# Fitting a nanobody to a nucleoside phosphorylase

We begin with a nanobody of 123 residues that has no well-defined position on its target, a probable bacterial 6-oxopurine nucleoside phosphorylase. Every structure and outcome here is a computed prediction, untested by experiment.

The target: MLGLITGSGFYDLPGVTDRRTPVLDTPYGPVELTLGTWNNCPVAFLPRHGSGHSVPPQRINYRANLWALHDVGARAVLATAVSGGINPSYANGTLVLIDQFVDQTSGRADTFFDDEVRHTDMTEPYDPDLRGILRHVADEEGLAVVDGGTYVCANGPRFETPAEIRMYAGFGGDLVGMTGYPEVALARELALPYASVGVVSNPAAGLGDVELTLDEIWQVLAIAADPVARLLGGAATVLGARWVQG

The starting nanobody: EVQLLESGGGEVQPGGSLRLSCAASGFTFSDNVNSWYRQAPGKQREWVSTIFLSGDTVYAESVKGRFTISRDNAKNTLYLQMSSLRAEDTAVYYCATLDPEISLYLGDFAFYWGQGTLVTVKP

Predicted starting complex, target first:
């Protein structure tokens, strides 16, 4: 089973069959999943912000989410991360196969190991095999992706200041969002392969010549939705075939 | 919960006209960016038209001058007026909307899709 942590617009919903929406009880709270089959691959969709898209980034129950995906038998997780661009080479609409993160959050419950001393290796937090699959799918589909990039996770809910963005650039940040941490770290704690496609919607604070309107940001993401769906759907095809053959 | 329901599809002769409607519950079209997409059999879904929060409209090149997107705020309904229809316009048409609070604030676009309405332009 492939876990998918995305917005609904980044995949072909009519292509998902045998859908059901259980609510799973976890030690960290209940989680609603959408289970189905996509490209002959069993999938579990998890709306990060809840089914009503109402949960802000600092209030997401990341522990419940990753626990639920692990508990339903997910063997890998693919996520999307709509982000502001820090790296000046990241035009709006750039797709990034994220390979590193910098945590700039505060107060998020970010470990399953509260009652024991456990040091999880974070050298390669985004799984190299999953990133390789995504790169292969991009090549086959004729899609441009940036292979590798450092994702800075801000706490939110406010947007970053230009001074904060200059600081992130100063320590090697390429893009910034609010939802990638602790998601990636919790997946690593569960030994659950995780990869994320960064979607650059706009320049980060203070970096564009002109601030984009909501309409312009929407247009960038609407155009990016099909390429992202093709990446995730192609990865589902590859993983589904691999797991059936054993 | 956001729900979208398309209607107004059917069979039409080449050169004919149809008006598609999309009724919404759980949100207000005038507060959102709204689009029409279509999917012909065996093809990928393609973008048709968008109406922005500003009221500005944009169209795919293949439909420009023939299709008009609009919304009626009093009825909370999105429309696609199609004219000069051609065989290549045969598809299932979907309305789509974006939750701007989630998308802007959280950095994670959430599109909502309707079930679709079939438009068949006879050869």
């Amino acid at each position: 089973m492939l876990g998918l942590i995305t917005g609904s617009g980044f995949y072909d919903l009519p292509g998902v069959t045998d859908r059901r929406t259980p609510v799973l009880d976890t030690p960290y709270g209940p989680v609603e999943l959408t289970l189905g089959t996509w490209n002959n691959c069993p999938v579990a969709f998890l709306p990060r912000h809840g089914s009503g898209h109402s949960v802000p980034p600092q209030r997401i129950n990341y522990r419940a989410n990753l626990w639920a995906l692990h508990d339903v038998g997910a063997r890998a997780v693919l996520a999307t991360a709509v982000s502001g661009g820090i790296n000046p080479s990241y035009a709006n609409g750039t797709l990034v196969l994220i390979d590193q993160f910098v945590d700039q959050t505060s107060g998020r419950a970010d470990t399953f190991f509260d009652d024991e001393v456990r040091h999880t290796d974070m050298t390669e937090p985004y799984d190299p095999d999953l990133r390789g699959i995504l790169r292969h799918v991009a090549d086959e589909e004729g899609l441009a992706v940036v292979d590798g990039g450092t994702y800075v996770c801000a706490n939110g809910p406010r947007f970053e200041t230009p001074a904060e963005i200059r600081m992130y650039a100063g320590f090697g940040g390429d893009l910034v969002g609010m939802t990638g941490y602790p998601e990636v770290a919790l997946a690593r704690e569960l030994a659950l392969p995780y990869a994320s496609v960064g979607v650059v919607s706009n320049p980060a604070a203070g970096l564009g010549d002109v601030e984009l309107t909501l309409d312009e940001i929407w247009q960038v993401l609407a155009i990016a939705a099909d390429p992202v769906a093709r990446l995730l759907g192609g990865a589902a095809t590859v993983l589904g075939a691999r797991w059936v053959q054993g | 919960e956001v729900q979208l329901l398309e209607s107004g599809g059917g069979e039409v002769q080449p050169g004919g006209s149809l008006r598609l409607s999309c009724a919404a519950s759980g949100f207000t079209f005038s507060d959102n960016v709204n689009s029409w997409y279509r999917q012909a059999p065996g093809k990928q879904r393609e973008w048709v038209s968008t109406i922005f929060l500003s009221g500005d409209t944009v169209y795919a090149e293949s439909v420009k001058g023939r299709f008009t997107i609009s919304r009626d705020n009093a009825k909370n309904t999105l429309y696609l007026q199609m004219s000069s229809l051609r065989a290549e316009d045969t598809a299932v048409y979907y309305c789509a909307t974006l939750d701007p609070e989630i998308s802007l604030y959280l950095g994670d676009f959430a599109f909502y899709w309707g079930q679709g309405t079939l438009v068949t332009v006879k050869p």

Numbering is sequential along each chain, with no antibody scheme. Each mutant is built on the best design so far, which we call the reference, and is compared with it.

## The binder's CDR loops

Introduced into this binder, V33L/D56K/L106E/F109L is predicted to impair binding. The substitutions span all three CDRs, but neither design can be placed reliably, so contacts offer no explanation.

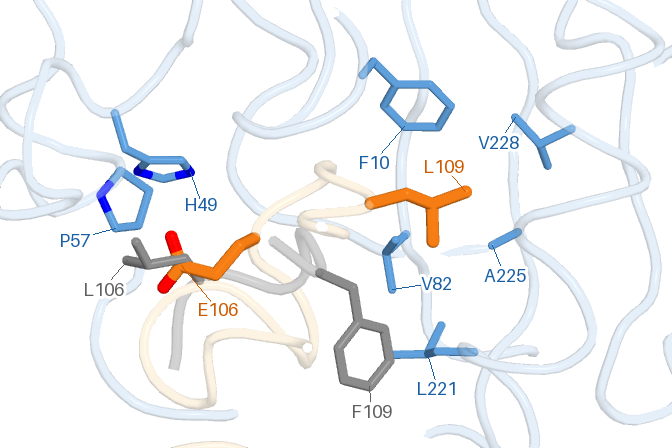
F109L and L106E, old side chains gray and new orange, with target residues including Phe10, His49 and Leu221 in blue. The close-ups each come from a single predicted structure, whose polar contacts are dashed; the description keeps to bonds found in a majority of the models.

For F52L/L53I/D108T/F111R, the predicted effect on binding is unfavorable. Again we have no dependable interface to read, and we keep the starting design.

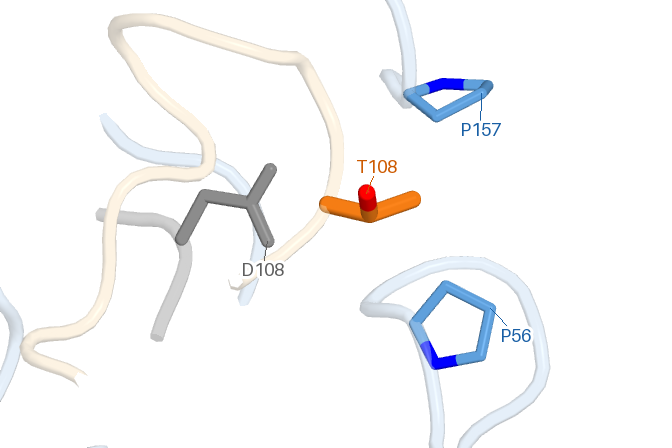
D108T with target Pro56 and Pro157, the old binder overlaid on the new pose.

The L106Q/F109W mutant outperforms the reference in modelled binding and replaces it. Now an interface appears. Binder Gln106 hydrogen-bonds to target His49 and rests against Pro57. Binder Trp109 pairs its backbone with target Ser8 and nestles among target Phe10, Val82, Val199, Leu221, Ala224, Ala225 and Val228. This hydrophobic pocket should suit a large ring, although either substitution could be responsible.

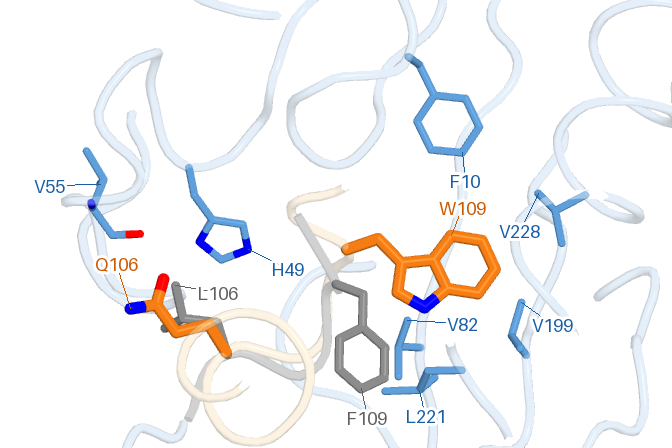
F109W and L106Q with target Phe10, His49, Val82 and Leu221.

## The target's pocket and the loops beside it

Introducing D108N/F111W is predicted to impair binding severely, and the placement becomes uncertain. Binder Asp108 makes a salt bridge with target Arg48, which neutral asparagine cannot keep. Binder Phe111 lies against target Ala222 and Ala225, where tryptophan may be too bulky.

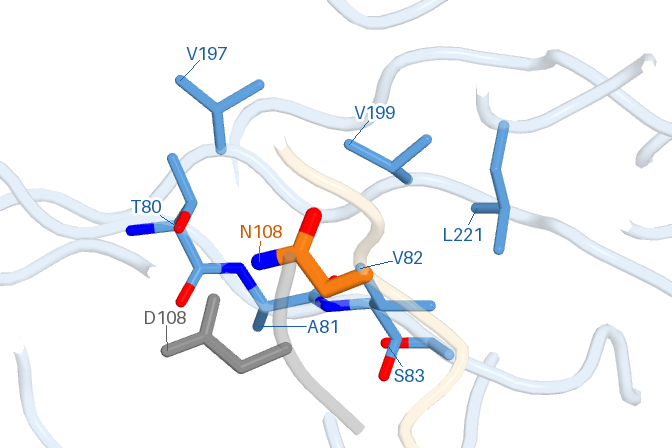
D108N overlaid on the earlier pose, with target Thr80, Val82 and Val199.

The computed effect of G107I/W109Y is strongly unfavorable, with no settled pose. Binder Gly107 shares a backbone hydrogen bond with target Val82, an approach that branched isoleucine could obstruct. Tyrosine, meanwhile, would bring a hydroxyl into a largely nonpolar pocket.

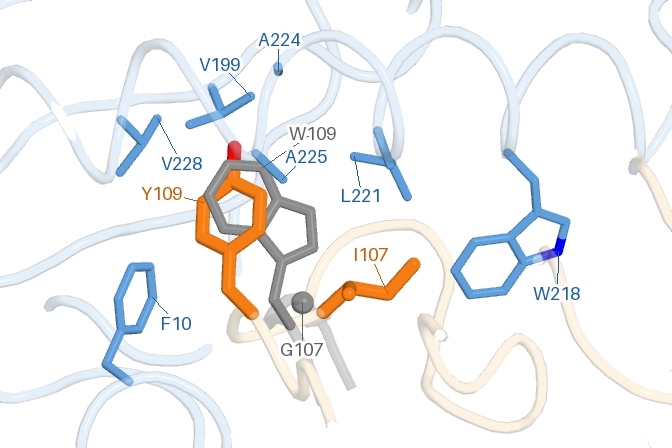
W109Y and G107I with target Phe10, Val199, Leu221 and Val228.

In predicted binding, L98V/A110I falls far below the reference. Binder Leu98 only grazes target Trp218, and binder Ala110 sits against target His53. Isoleucine may crowd that spot, but without a reliable mutant pose we cannot tell.

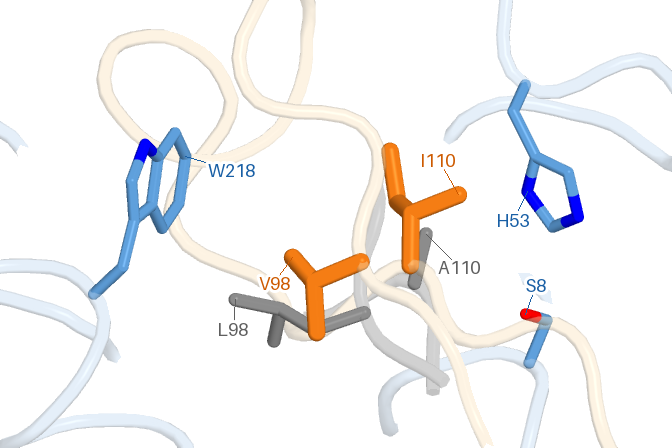
A110I and L98V with target Ser8, His53 and Trp218.

Putting in F52R/F111Q greatly weakens modelled binding and leaves the pose unresolved. Binder Phe52 covers Asp215, Trp218 and Gln219 on a target helix, while binder Phe111 covers the alanines farther along. Exchanging both rings for flexible polar chains probably sacrifices that packing.

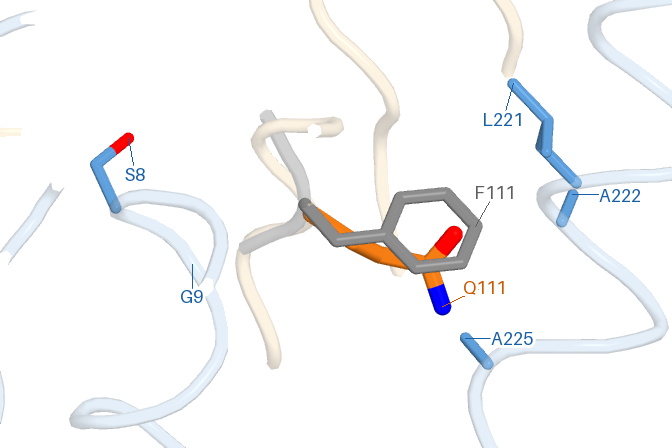
F111Q with target Gly9, Leu221, Ala222 and Ala225.

## The target's helix and histidine loop

The predicted effect of L53P/W109F is favorable, and we carry both forward. Binder Pro53 settles against target Trp218, which leucine only brushes; proline often stacks well on aromatic rings. Binder Phe109 loses target Phe10 and Val228 but adds a backbone hydrogen bond with Gly7. Binder Thr50 also gains a hydrogen bond to target Gln219. None of this establishes phenylalanine as the better pocket residue.

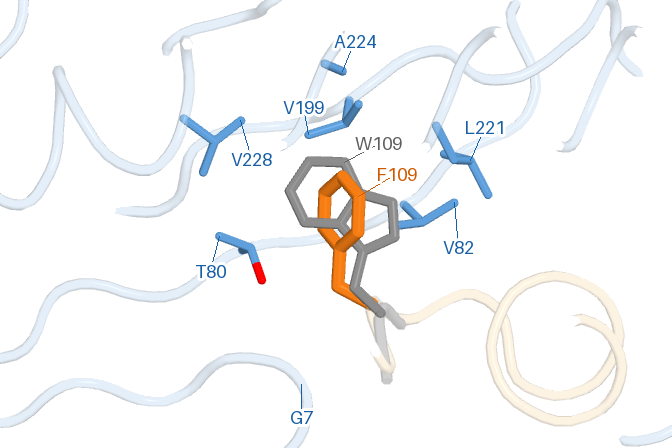
W109F with target Gly7, Val82, Val199 and Leu221.

The F52L/P100A/Q106L/G107M mutant underperforms the reference in computed binding. Binder Met107 reaches target Phe159 and Met178 but gives up the backbone bond to Val82, and binder Leu106 loses the hydrogen bond to target His49. Binder Ala100 still meets target Trp218, while binder positions 47, 50 and 52 lose their hold on target Gln219. The added packing apparently fails to cover these losses.

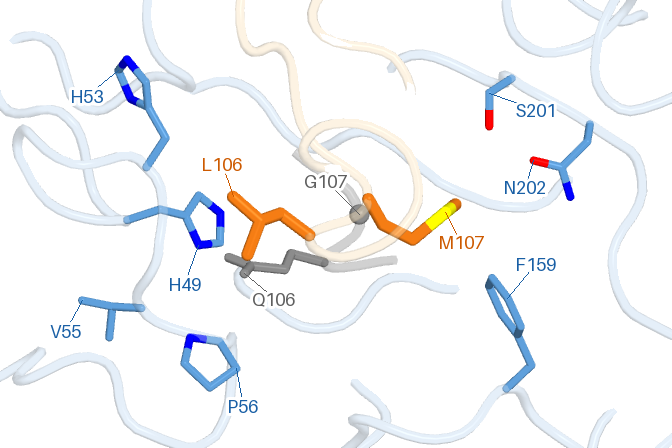
Q106L and G107M with target His49, His53 and Phe159.

Introduced together, G107N/F109W is expected to impair binding. Binder Trp109 regains target Phe10 and Val228, and binder Asn107 leans on target His49. However, the hydrogen bonds to target Gly7, Val82 and Gln219 disappear, which may outweigh the fuller pocket.

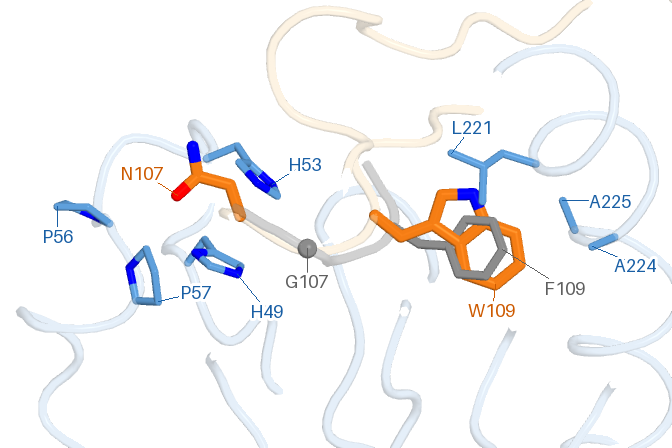
F109W and G107N with target His49, Pro57, Leu221 and Ala225.

For S103W/Q106L/G107N/F109W, the modelled effect is favorable, giving us a new reference. Where serine hardly reaches the target, binder Trp103 contacts target Phe159, Ile217 and Leu221. Binder Leu106 lies against target His49, His53 and Pro56, binder Asn107 meets target Met178, and binder Trp109 adds a hydrogen bond to target Thr80.

Notice that only S103W/Q106L separates this mutant from the previous one. That pair turns the result around, plausibly by burying more nonpolar surface.

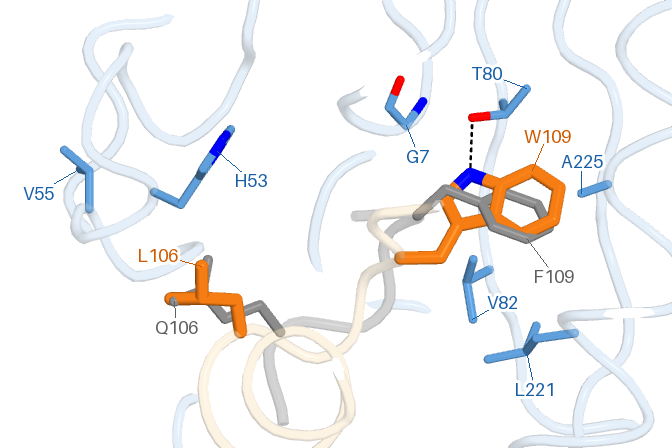
F109W and Q106L with target His53, Thr80, Val82 and Leu221.

The V58N/Y105R mutant surpasses the reference in predicted binding, so both substitutions stay. Binder Tyr105 has no consistent partner, whereas the long arginine hydrogen-bonds to the backbone of target His53. Binder position 58 skims target Gln219 either way. Nearby, binder Ile102 gains contact with target Ser8, and binder Phe111 shifts a backbone bond from target Ser8 to Gly9. Arginine looks the likelier contributor, though it is never tested alone.

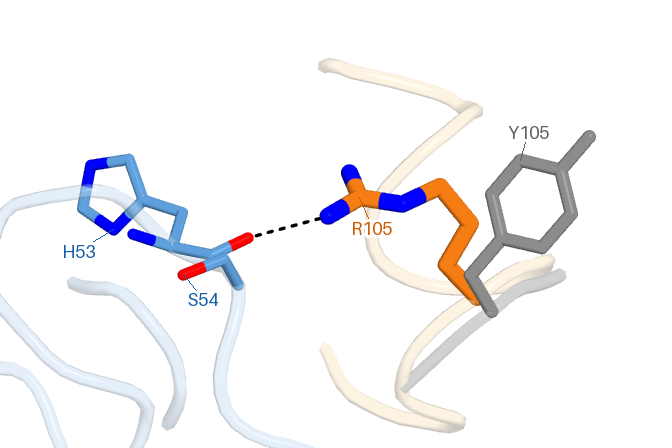
Y105R with target His53 and Ser54.

## Along the binder's CDR3

In this binder, R105L/N107G is predicted to impair binding sharply. Leucine loses the bond to target His53, and glycine gives up target Met178 without recovering its earlier bond to Val82. Glycine serves in previous references, so its value may depend on its neighbors, or the loss may come mainly from removing arginine.

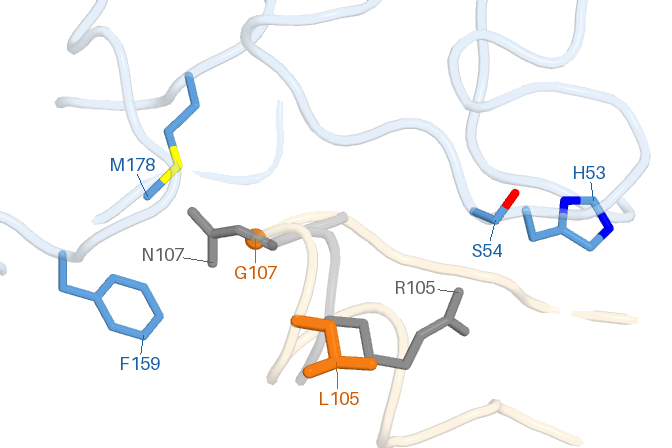
N107G and R105L with target His53, Phe159 and Met178.

The computed effect of D56P/L104D/L106D/F111Y is highly unfavorable, and no clear pose remains. Removing binder Asp56 might relieve repulsion from target Asp215. But binder Leu104 lies on target Leu214 and Trp218, and binder Leu106 on the target's histidine loop. Burying aspartates there would probably be costly, because charged groups must shed their water.

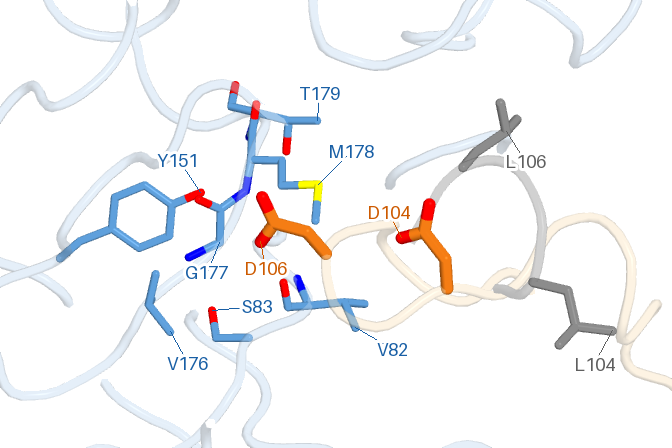
L106D and L104D overlaid on the earlier pose, with target Val82, Tyr151 and Met178.

The P53L/W109L mutant trails the reference by a wide margin in modelled binding. Binder Leu53 still contacts target Trp218, but within the pocket, binder Leu109 retains only target Leu221 and Ala225. Binder Leu104 also loses its helix contacts. An underfilled pocket is a reasonable inference.

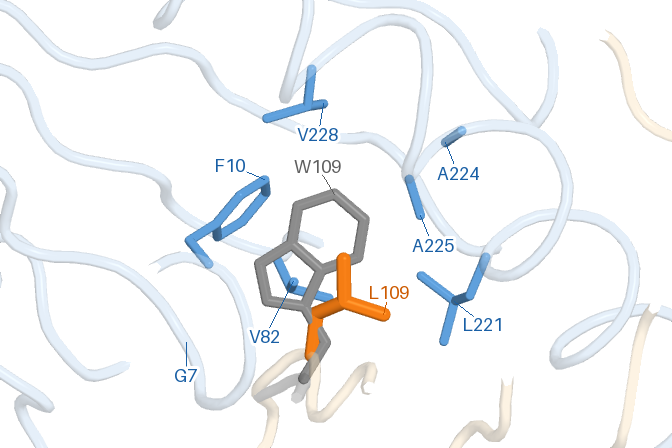
W109L with target Phe10, Val82, Leu221 and Val228.

Introducing L106I/F111Y is predicted to weaken binding greatly. Binder Ile106 exchanges target His53 and Pro56 for Pro57. Binder Tyr111 loses the backbone bonds to target Gly9 and Tyr11, along with contact to Phe10 and Leu221, and binder Trp109 loses its bond to target Ser8. These conservative-looking substitutions seem to disturb the backbone pairing, perhaps because the added hydroxyl lacks room.

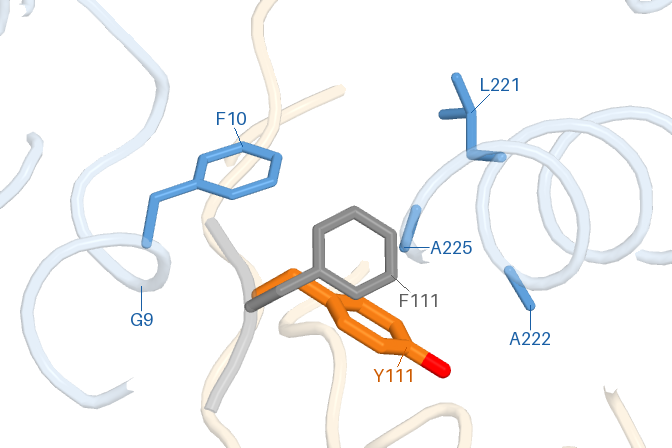
F111Y with target Gly9, Phe10, Leu221 and Ala225.

## The whole interface

The best design is the one reached with V58N/Y105R. Relative to the start it carries L53P/V58N/S103W/Y105R/G107N/F109W, with far better predicted binding and a confidently modelled interface.

Its sequence: EVQLLESGGGEVQPGGSLRLSCAASGFTFSDNVNSWYRQAPGKQREWVSTIFPSGDTNYAESVKGRFTISRDNAKNTLYLQMSSLRAEDTAVYYCATLDPEIWLRLNDWAFYWGQGTLVTVKP

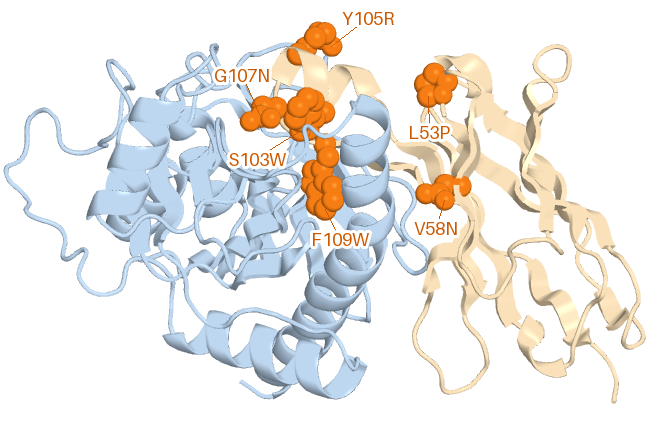
The final complex, target pale blue and binder pale orange, with side chains that differ from the start as orange spheres.

So what does this target want? Because substitutions always come in groups, the preferences are inferred. The predictions favor a CDR3 with a large aromatic residue at 109, tryptophan in the best design, and phenylalanine at 111, both pairing their backbones with the target's Ser8 to Tyr11 stretch. Around these, they favor hydrophobic binder residues at 103, 104 and 106, aspartate at 108 facing target Arg48, and arginine at 105 reaching the backbone of target His53.

Along the target helix, they favor ring packing from binder Phe52 and Pro53, supported by framework Tyr37, Trp47 and Trp113 and a salt bridge from binder Arg45 to target Asp226. They disfavor combinations that shrink binder position 109 to leucine, put tyrosine at 109 or 111, enlarge Ala110, neutralize Asp108, or place acidic side chains at 104 and 106.